A lone arginine stands out among the nonpolar, polar and acidic side chains of the binding site on this target, an ABM domain-containing protein from Actinomycetes. Facing the site is a 65-residue minibinder with two helices.

Target sequence: MIIVAGHLLVDRHARAGYLDGCRAVVEQARAAEGCLDFAISPDLLDDGRINVYERWRDADSLHAFRGSGPSDEQSGEIASADVREFDTDAGRPAGG

Starting binder: SEERERRRRALWEGMQEVSERRERRRRAFEASGDRSPEAIEEYEAADREDRKLLGKLVWHYLFGQ

Folding the sequences together gives this model.
């Protein structure tokens, strides 16, 4: 199982536009074979922060999605990025 | 494939290099003490170009080729 998680920082006045530009890739990813979860979300406290979370069944599924490529490139400015890939087991339900 | 993995590694390394270059430029600008309109514009223009580049690298790293 692959988890892709982290955040992007953008200018706070550009965040809404950046998120709108991500709609197509979120839709495509959630429909992709082997995508278990895919989210790009505004941060609750930092108005220039975008949180990224993906969960993929295996590396082959993730590579197939990236190889097929989202059709549209977004050229929005990014001030920083800290997004990492983790090879994990399936995990267990939290609290239980 | 090996070619795809090499490209991803290059994208990741490029993201780190751009991020480090931006930090070095910020520190140099702060240390210079020069706050003339010309110095500010030069700093901001160079930083803007790196933010554009980082945006392209991040997009390809996360979502594409």
């Amino acid at each position: 199982m692959i988890i892709v998680a982290g955040h992007l920082l953008v200018d706070r006045h550009a965040r809404a536009g950046y998120l709108d530009g991500c709609r197509a890739v979120v839709e495509q990813a959630r429909a992709a074979e082997g995508c278990l979860d895919f989210a790009i979300s505004p941060d609750l406290l930092d108005d220039g922060r975008i949180n990224v979370y993906e969960r993929w069944r295996d590396a082959d599924s993730l590579h197939a999605f990236r190889g097929s490529g989202p059709s549209d490139e977004q050229s929005g400015e990014i001030a920083s990025a800290d997004v990492r890939e983790f090879d994990t087991d399936a995990g267990r339900p939290a609290g239980g | 494939s090996e070619e795809r993995e090499r490209r991803r590694r290059a994208l990741w390394e490029g993201m780190q290099e751009v991020s480090e270059r931006r930090e070095r430029r910020r520190r140099a600008f702060e240390a210079s003490g020069d706050r003339s309109p010309e110095a500010i514009e030069e700093y901001e223009a160079a930083d803007r170009e790196d933010r554009k580049l980082l945006g392209k690298l991040v997009w390809h790293y996360l979502f594409g080729q």

All structures and binding outcomes here are computed predictions, with no affinity measurements behind them.

That arginine, target R66, initially hydrogen-bonds to the backbone of binder L62 and lies close to the like charge of binder R8. The binder's second helix makes most of the contacts, running from R51, beside target E77, I78 and A79, to F63, against target V25, F38 and I40. Each variant is built on and compared with the reference, the best design so far, beginning with this one.

## Variant 1: positions 8 and 58

R8Y+V58M is predicted to destabilize the complex. On the first helix, tyrosine removes the positive charge near target R66 and hydrogen-bonds to the G67 backbone, but sacrifices a salt bridge with target E85. On the second, methionine keeps target L8 while trading A81 for I78. Either replacement could be responsible.

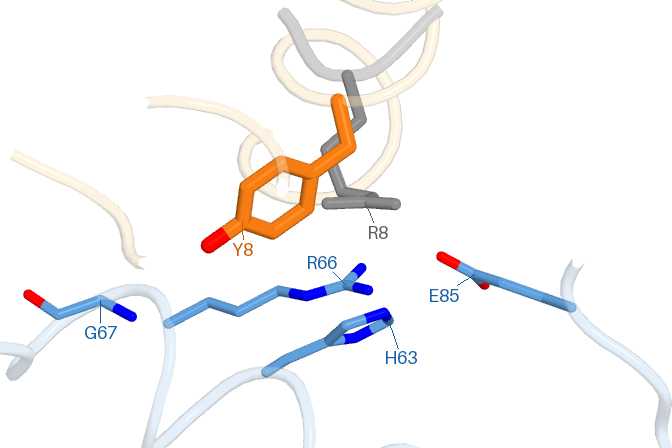
R8Y beside target H63, R66, G67 and E85, with the old side chain gray, the new one orange and target residues blue. In every panel, a dashed line is a polar contact in that particular model; the discussion ignores those that don't recur across predictions.

## Variant 2: positions 4, 22, 48 and 63

With R4G+R22Y+R48N+F63V, the modelled interface deteriorates. Binder R4 and R48 have little contact to lose, and Y22 stays against target A79, though without arginine's hydrogen bond. The clearest loss is at binder position 63, where valine reaches target V25 but no longer F38 or I40. This hydrophobic patch probably needs a larger side chain.

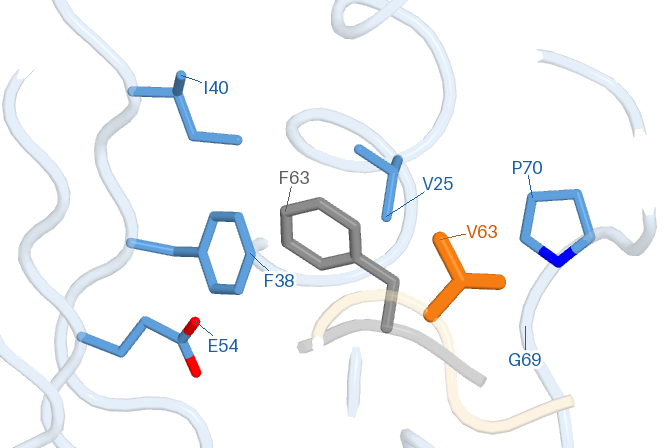
F63V with target V25, F38, I40 and E54.

## Variant 3: positions 15 and 65

M15V+Q65T is predicted to be harmless, with no gain to carry forward. Valine gives up a faint contact with target A81. At the binder's tail, threonine settles against target P70, where glutamine only skims R66 through G69. Neither original side chain appears to contribute much.

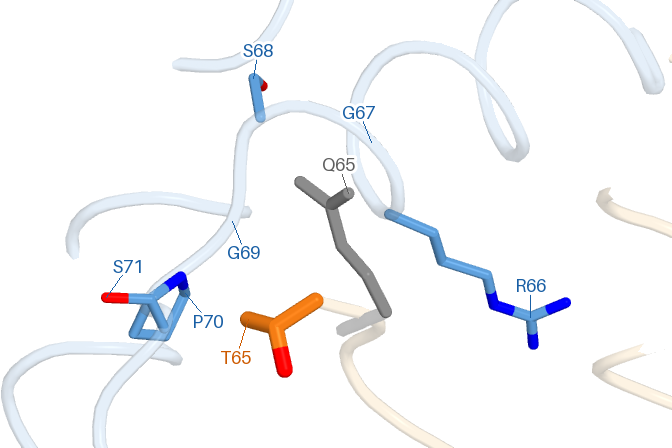
Q65T beside target residues R66 through S71.

## Variant 4: positions 22 and 51

R22P+R51P leaves the modelled interface about as good as before, and the reference stays. Binder position 22 loses target A79, while position 51 loses its salt bridge with target E77 but retains the backbone hydrogen bond to I78. Proline usually disrupts helices, so this tolerance is surprising. New hydrogen bonds from the first helix to target H63, A81 and V83 may compensate.

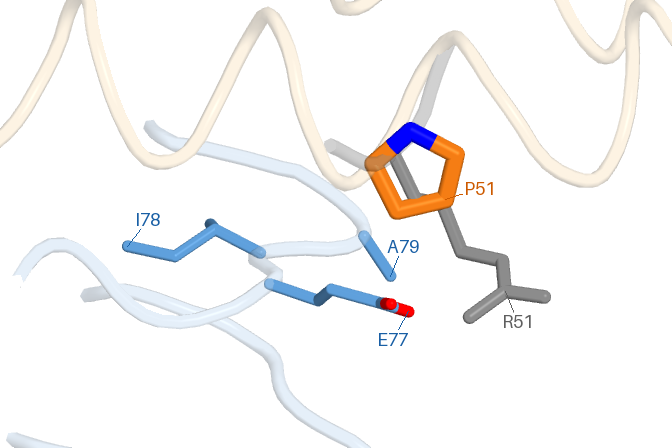
R51P with target E77, I78 and A79.

## Variant 5: positions 55 and 63

G55H+F63W is predicted to stabilize the complex greatly and becomes the reference. Where glycine hardly meets the target, histidine lies along its Q74 to I78 loop and hydrogen-bonds to Y18 and the Q74 backbone. Tryptophan preserves phenylalanine's contacts with target V25, F38 and I40, extends to V52 and hydrogen-bonds to E54.

Both rings seem to fill space while satisfying a polar partner: tryptophan, for example, has a ring NH to offer a carboxylate, which phenylalanine lacks. Since they arrive together, their shares of the gain are unknown.

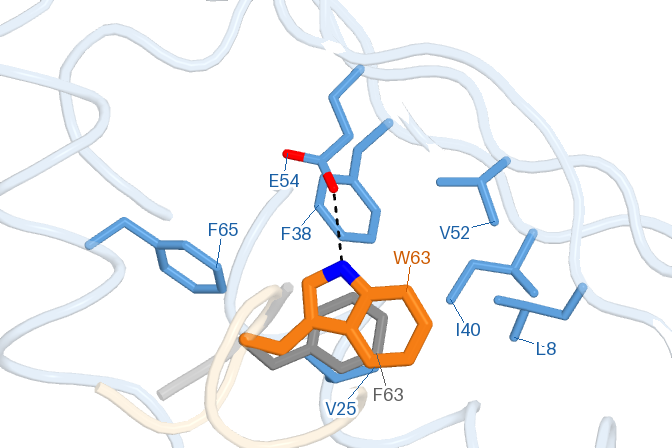
F63W among target L8, V25, F38, I40, V52, E54 and F65.

## Variant 6: positions 4 and 22

The modelled interface improves with R4Y+R22M, and both replacements join the reference. Tyrosine stays against target H63 and adds a hydrogen bond to R66, plausibly suiting that positive neighbour better than arginine does. Methionine keeps contact with target A79 despite losing the hydrogen bond to its backbone. Elsewhere, binder L54 and K56 gain contacts with target S80 and E73, respectively.

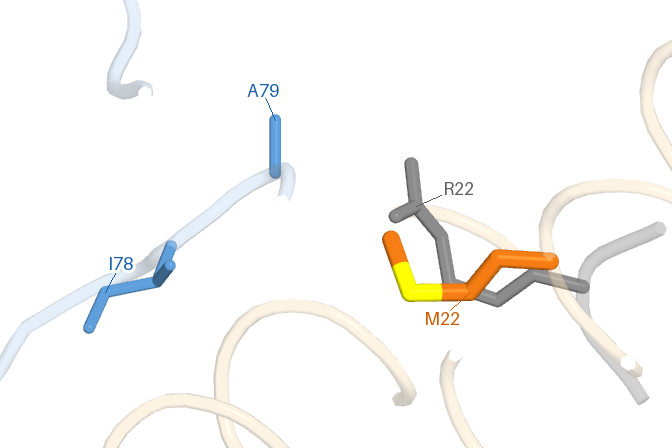
R22M beside target I78 and A79.

## Variant 7: positions 55, 58, 59 and 64

H55G+V58F+W59Y+G64A is predicted to be very harmful. Glycine removes histidine's hydrogen bonds and close fit along the target loop. Binder W59 rests on target C22, V25, E73 and Q74, whereas tyrosine merely grazes P70, D72 and S75. Binder A64 adds little, and the wider hydrophobic reach of F58 evidently cannot offset the losses.

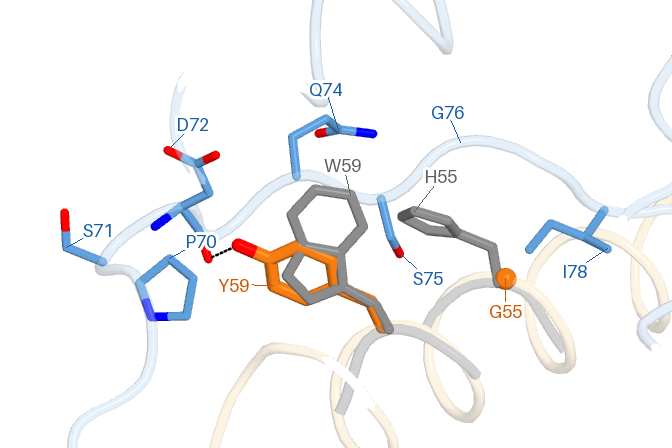
H55G+W59Y with target P70, D72, Q74, S75, G76 and I78.

## Variant 8: positions 56, 59, 61 and 65

Under K56R+W59K+Y61D+Q65S, the modelled interface deteriorates sharply. Lysine at binder position 59 only brushes target D72 and Q74, suggesting that a flexible, charged chain cannot stand in for a broad ring. Binder R56 loses target E73, binder D61 gains a backbone hydrogen bond to target R66, and the tail serine stays peripheral. Lost tryptophan packing is a likely cause, though it is not isolated.

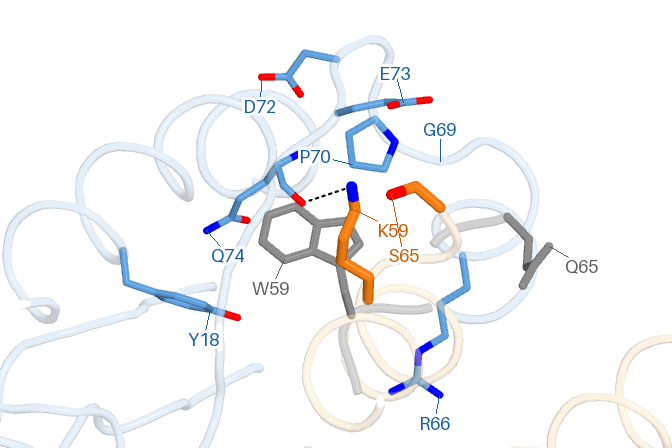
W59K+Q65S with target Y18, R66, P70, D72, E73 and Q74.

## Variant 9: positions 4, 54, 55 and 63

Y4R+L54F+H55G+W63F is predicted to destabilize the complex. Three replacements restore starting residues, removing their positions' hydrogen bonds to target R66, Y18, Q74 and E54. Binder F54 spreads across target I78 through A81, covering more than leucine does, but that extra nonpolar contact appears insufficient to repay the reversions.

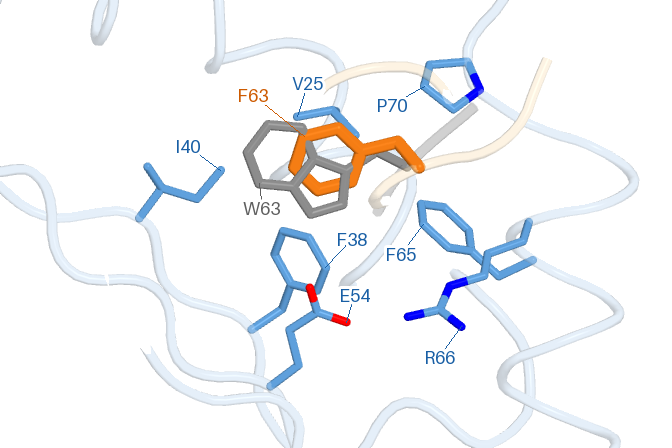
W63F with target V25, F38, I40, E54 and P70.

## Variant 10: positions 4, 48, 51 and 59

Y4L+R48H+R51V+W59R is predicted to destabilize the complex severely. Arginine at binder position 59 makes only glancing contact with the target helix around C22 and V25, a surface probably better suited to an uncharged ring. Leucine also loses tyrosine's hold on target H63 and R66. The other replacements look milder: histidine hydrogen-bonds to target E77, and valine preserves the contacts of binder R51.

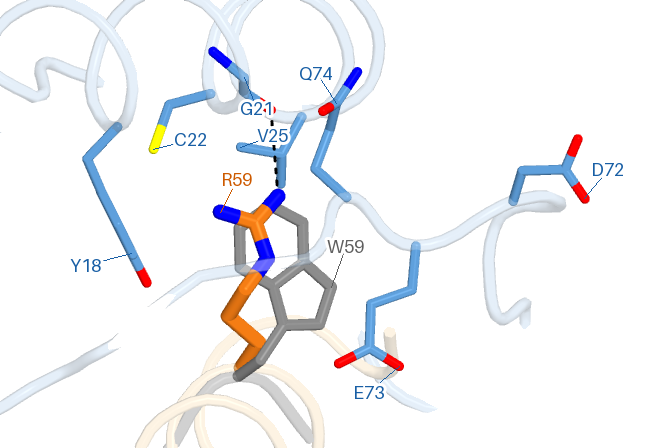
W59R beside target Y18, G21, C22, V25, E73 and Q74.

## Variant 11: positions 12, 60, 64 and 65

The combination W12I+H60Y+G64E+Q65N is predicted to be harmful. Binder Y60 keeps the hydrogen bond to target E73, binder E64 gains contact with target P70, and the other two positions are marginal before and after. Elsewhere, binder R48 and V58 lose target E77 and A81, respectively, but the contacts offer no clear explanation.

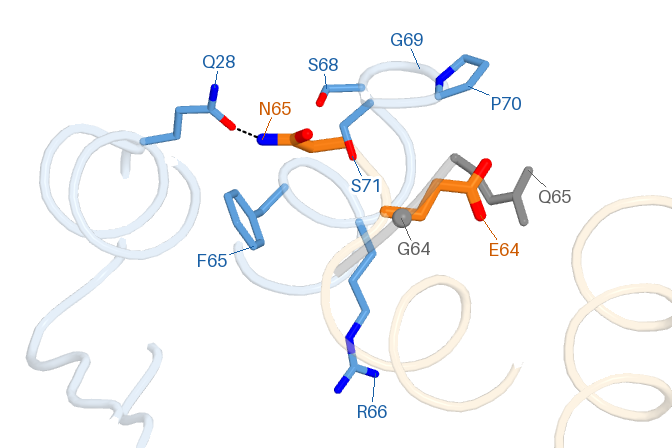
Q65N+G64E near target R66, G69 and P70, with the old binder overlaid on the new pose.

## Variant 12: positions 8, 48, 52 and 58

The modelled interface deteriorates with R8M+R48A+K52R+V58N. Methionine forfeits the salt bridge to target E85, and alanine nearly loses E77, although binder R52 forms a salt bridge there. Asparagine keeps target I78 but loses A81. A polar amide may be poorly suited to the nonpolar surface that valine covers, though the other replacements could contribute.

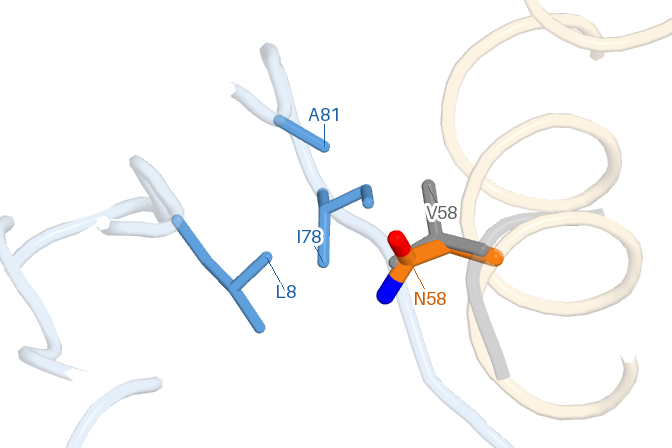
V58N with target L8, I78 and A81.

## Variant 13: positions 48 and 51

R48A+R51K is predicted to be harmless but brings no advantage, so it is not kept. Lysine reproduces arginine's packing on target E77, I78 and A79, along with the backbone hydrogen bond to I78, which needs no particular side chain. Alanine largely lets go of target E77, suggesting that binder R48 is dispensable.

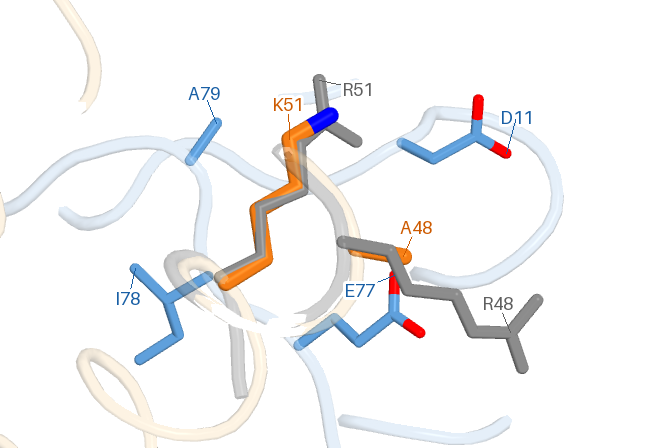
R51K+R48A with target D11, E77, I78 and A79.

## Variant 14: positions 4, 55, 59 and 62

With Y4R+H55G+W59Y+L62I, the modelled interface deteriorates greatly. Glycine again leaves the target loop almost uncovered, and tyrosine sits on target P70 and S75 in place of tryptophan's span from helix to loop. Binder R4 lacks the hydrogen bond to target R66, while isoleucine retains leucine's contacts. Losing binder H55 and W59 together is the likeliest explanation.

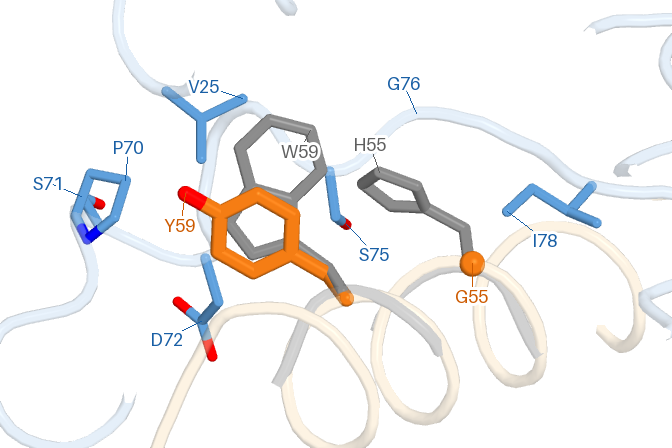
W59Y+H55G with target V25, P70, S75, G76 and I78.

## Variant 15: positions 55 and 62

H55G+L62I is predicted to be harmful. Isoleucine still touches target V83 and keeps the backbone hydrogen bond to R66, so suspicion falls on glycine, which loses the bonds to target Y18 and Q74 and most of the loop packing. The penalty is smaller than in variant 14, implying that binder Y4, W59 or both also matter.

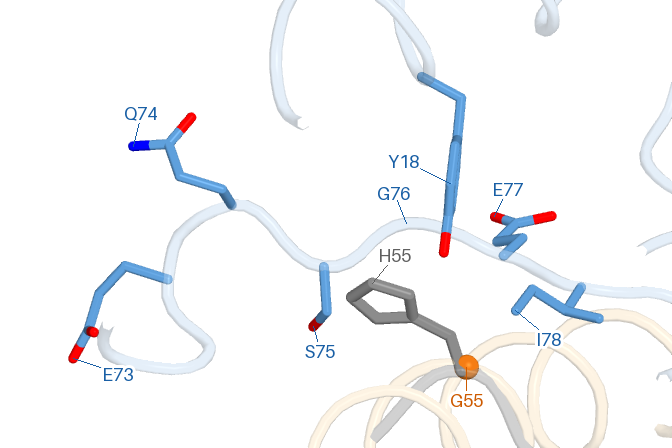
H55G beside target Y18 and the loop from E73 to I78.

## Variant 16: positions 8 and 65

The modelled interface holds roughly steady with R8H+Q65F, and the reference is unchanged. Histidine exchanges the salt bridge with target E85 for a hydrogen bond to R66, while phenylalanine lies against target V25, P70, D72 and E73. Binder K56 and H60 meanwhile lose their contacts with target E73, so gains and losses may cancel.

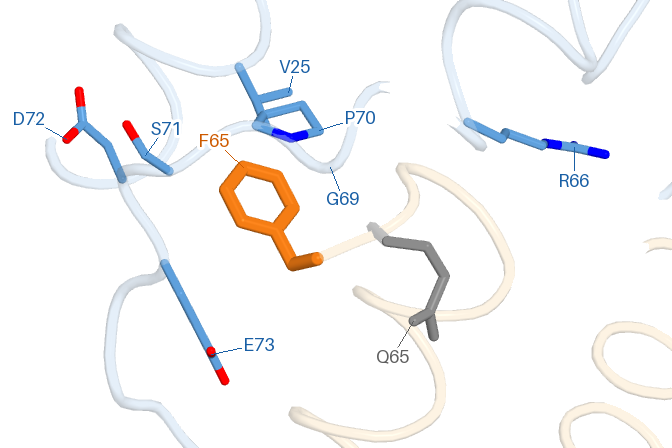
Q65F with target V25, P70, D72 and E73.

## Variant 17: positions 8, 12, 27 and 40

R8Q+W12E+R27A+I40V is predicted to be helpful and becomes the reference. Glutamine gives up the salt bridge to target E85 but removes a positive charge beside R66, and binder Y61 now hydrogen-bonds to both target residues, using its backbone for R66. Binder E12, A27 and V40 make no lasting target contact. Reduced repulsion may help, but it cannot be the whole explanation, since variants 1, 12 and 16 also replace R8 without a gain.

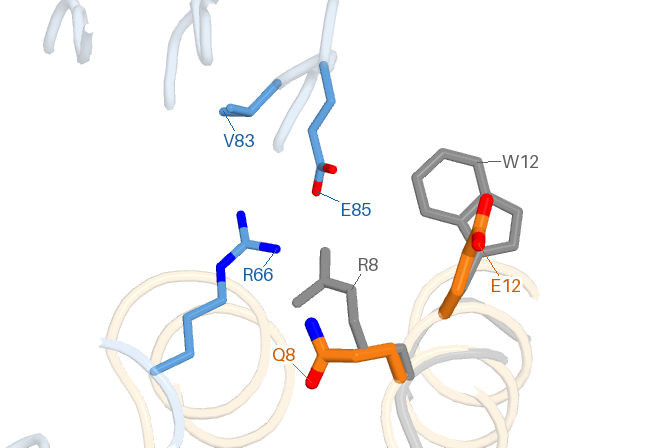
R8Q+W12E with target R66, V83 and E85.

## Variant 18: positions 8, 48, 62 and 65

Q8K+R48K+L62V+Q65I is predicted to destabilize the complex strongly. The lysines form salt bridges with target E85 and E77, but binder K8 returns a positive charge to the neighbourhood of target R66. Valine keeps leucine's partners, and isoleucine adds a backbone hydrogen bond to target R66. Binder H55 loses packing on target Q74, and binder W59 and H60 lose contacts with target E73. A looser hold on that loop may matter, although the contacts do not fully explain so large a decline.

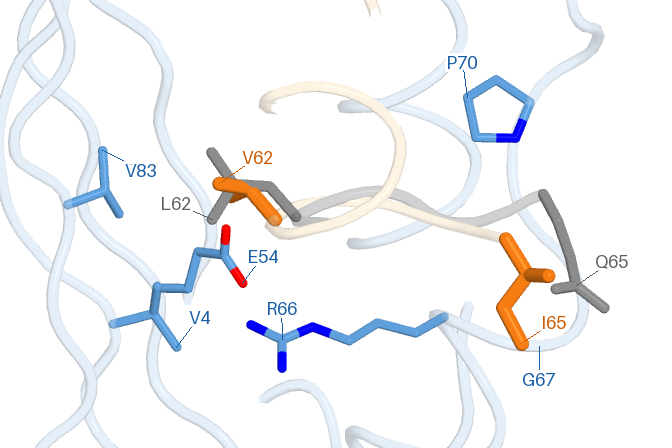
Q65I+L62V with target V4, E54, R66, G67, P70 and V83.

## What the target wants

The best design is variant 17, predicted to form a far more stable complex than the starting binder. It carries R4Y+R8Q+W12E+R22M+R27A+I40V+G55H+F63W.

Final binder: SEEYERRQRALEEGMQEVSERMERRRAAFEASGDRSPEAVEEYEAADREDRKLLHKLVWHYLWGQ

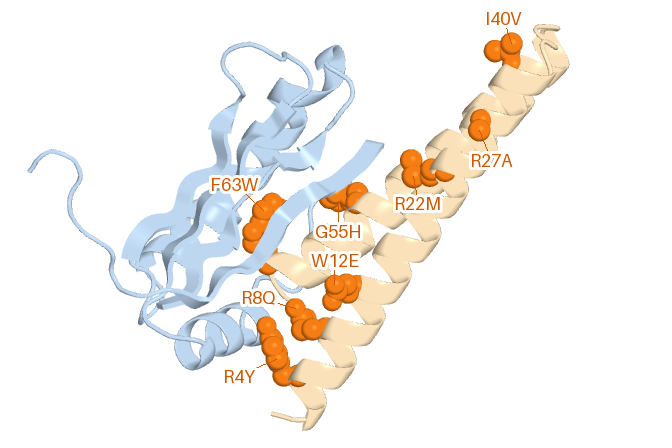
The whole final complex, with the target pale blue, the binder pale orange and side chains that differ from the start as orange spheres.

The predictions favor a row of rings along one face of the binder's second helix. Histidine at 55 covers the target's Q74 to I78 loop and hydrogen-bonds to Y18. Tryptophan at 59 spans from target C22 and V25 to E73 and Q74. Tryptophan at 63 covers target V25, F38, I40 and V52 while hydrogen-bonding to E54.

Around this core, they favor nonpolar binder residues L54, V58 and L62, with H60 and Y61 as hydrogen-bond partners for target E73 and E85. Near target R66, the preferred combination is uncharged, with tyrosine at binder position 4 and glutamine at 8. Binder positions 22, 48, 51 and 65 appear more tolerant.

The predictions argue against glycine at binder position 55, a smaller side chain at 63 and, less certainly, positive charge beside target R66. Above all they favor keeping binder W59: every variant with tyrosine, lysine or arginine there fares far worse, although each carries other replacements too. Extra salt bridges or hydrophobic contacts elsewhere are no assurance of better predicted binding.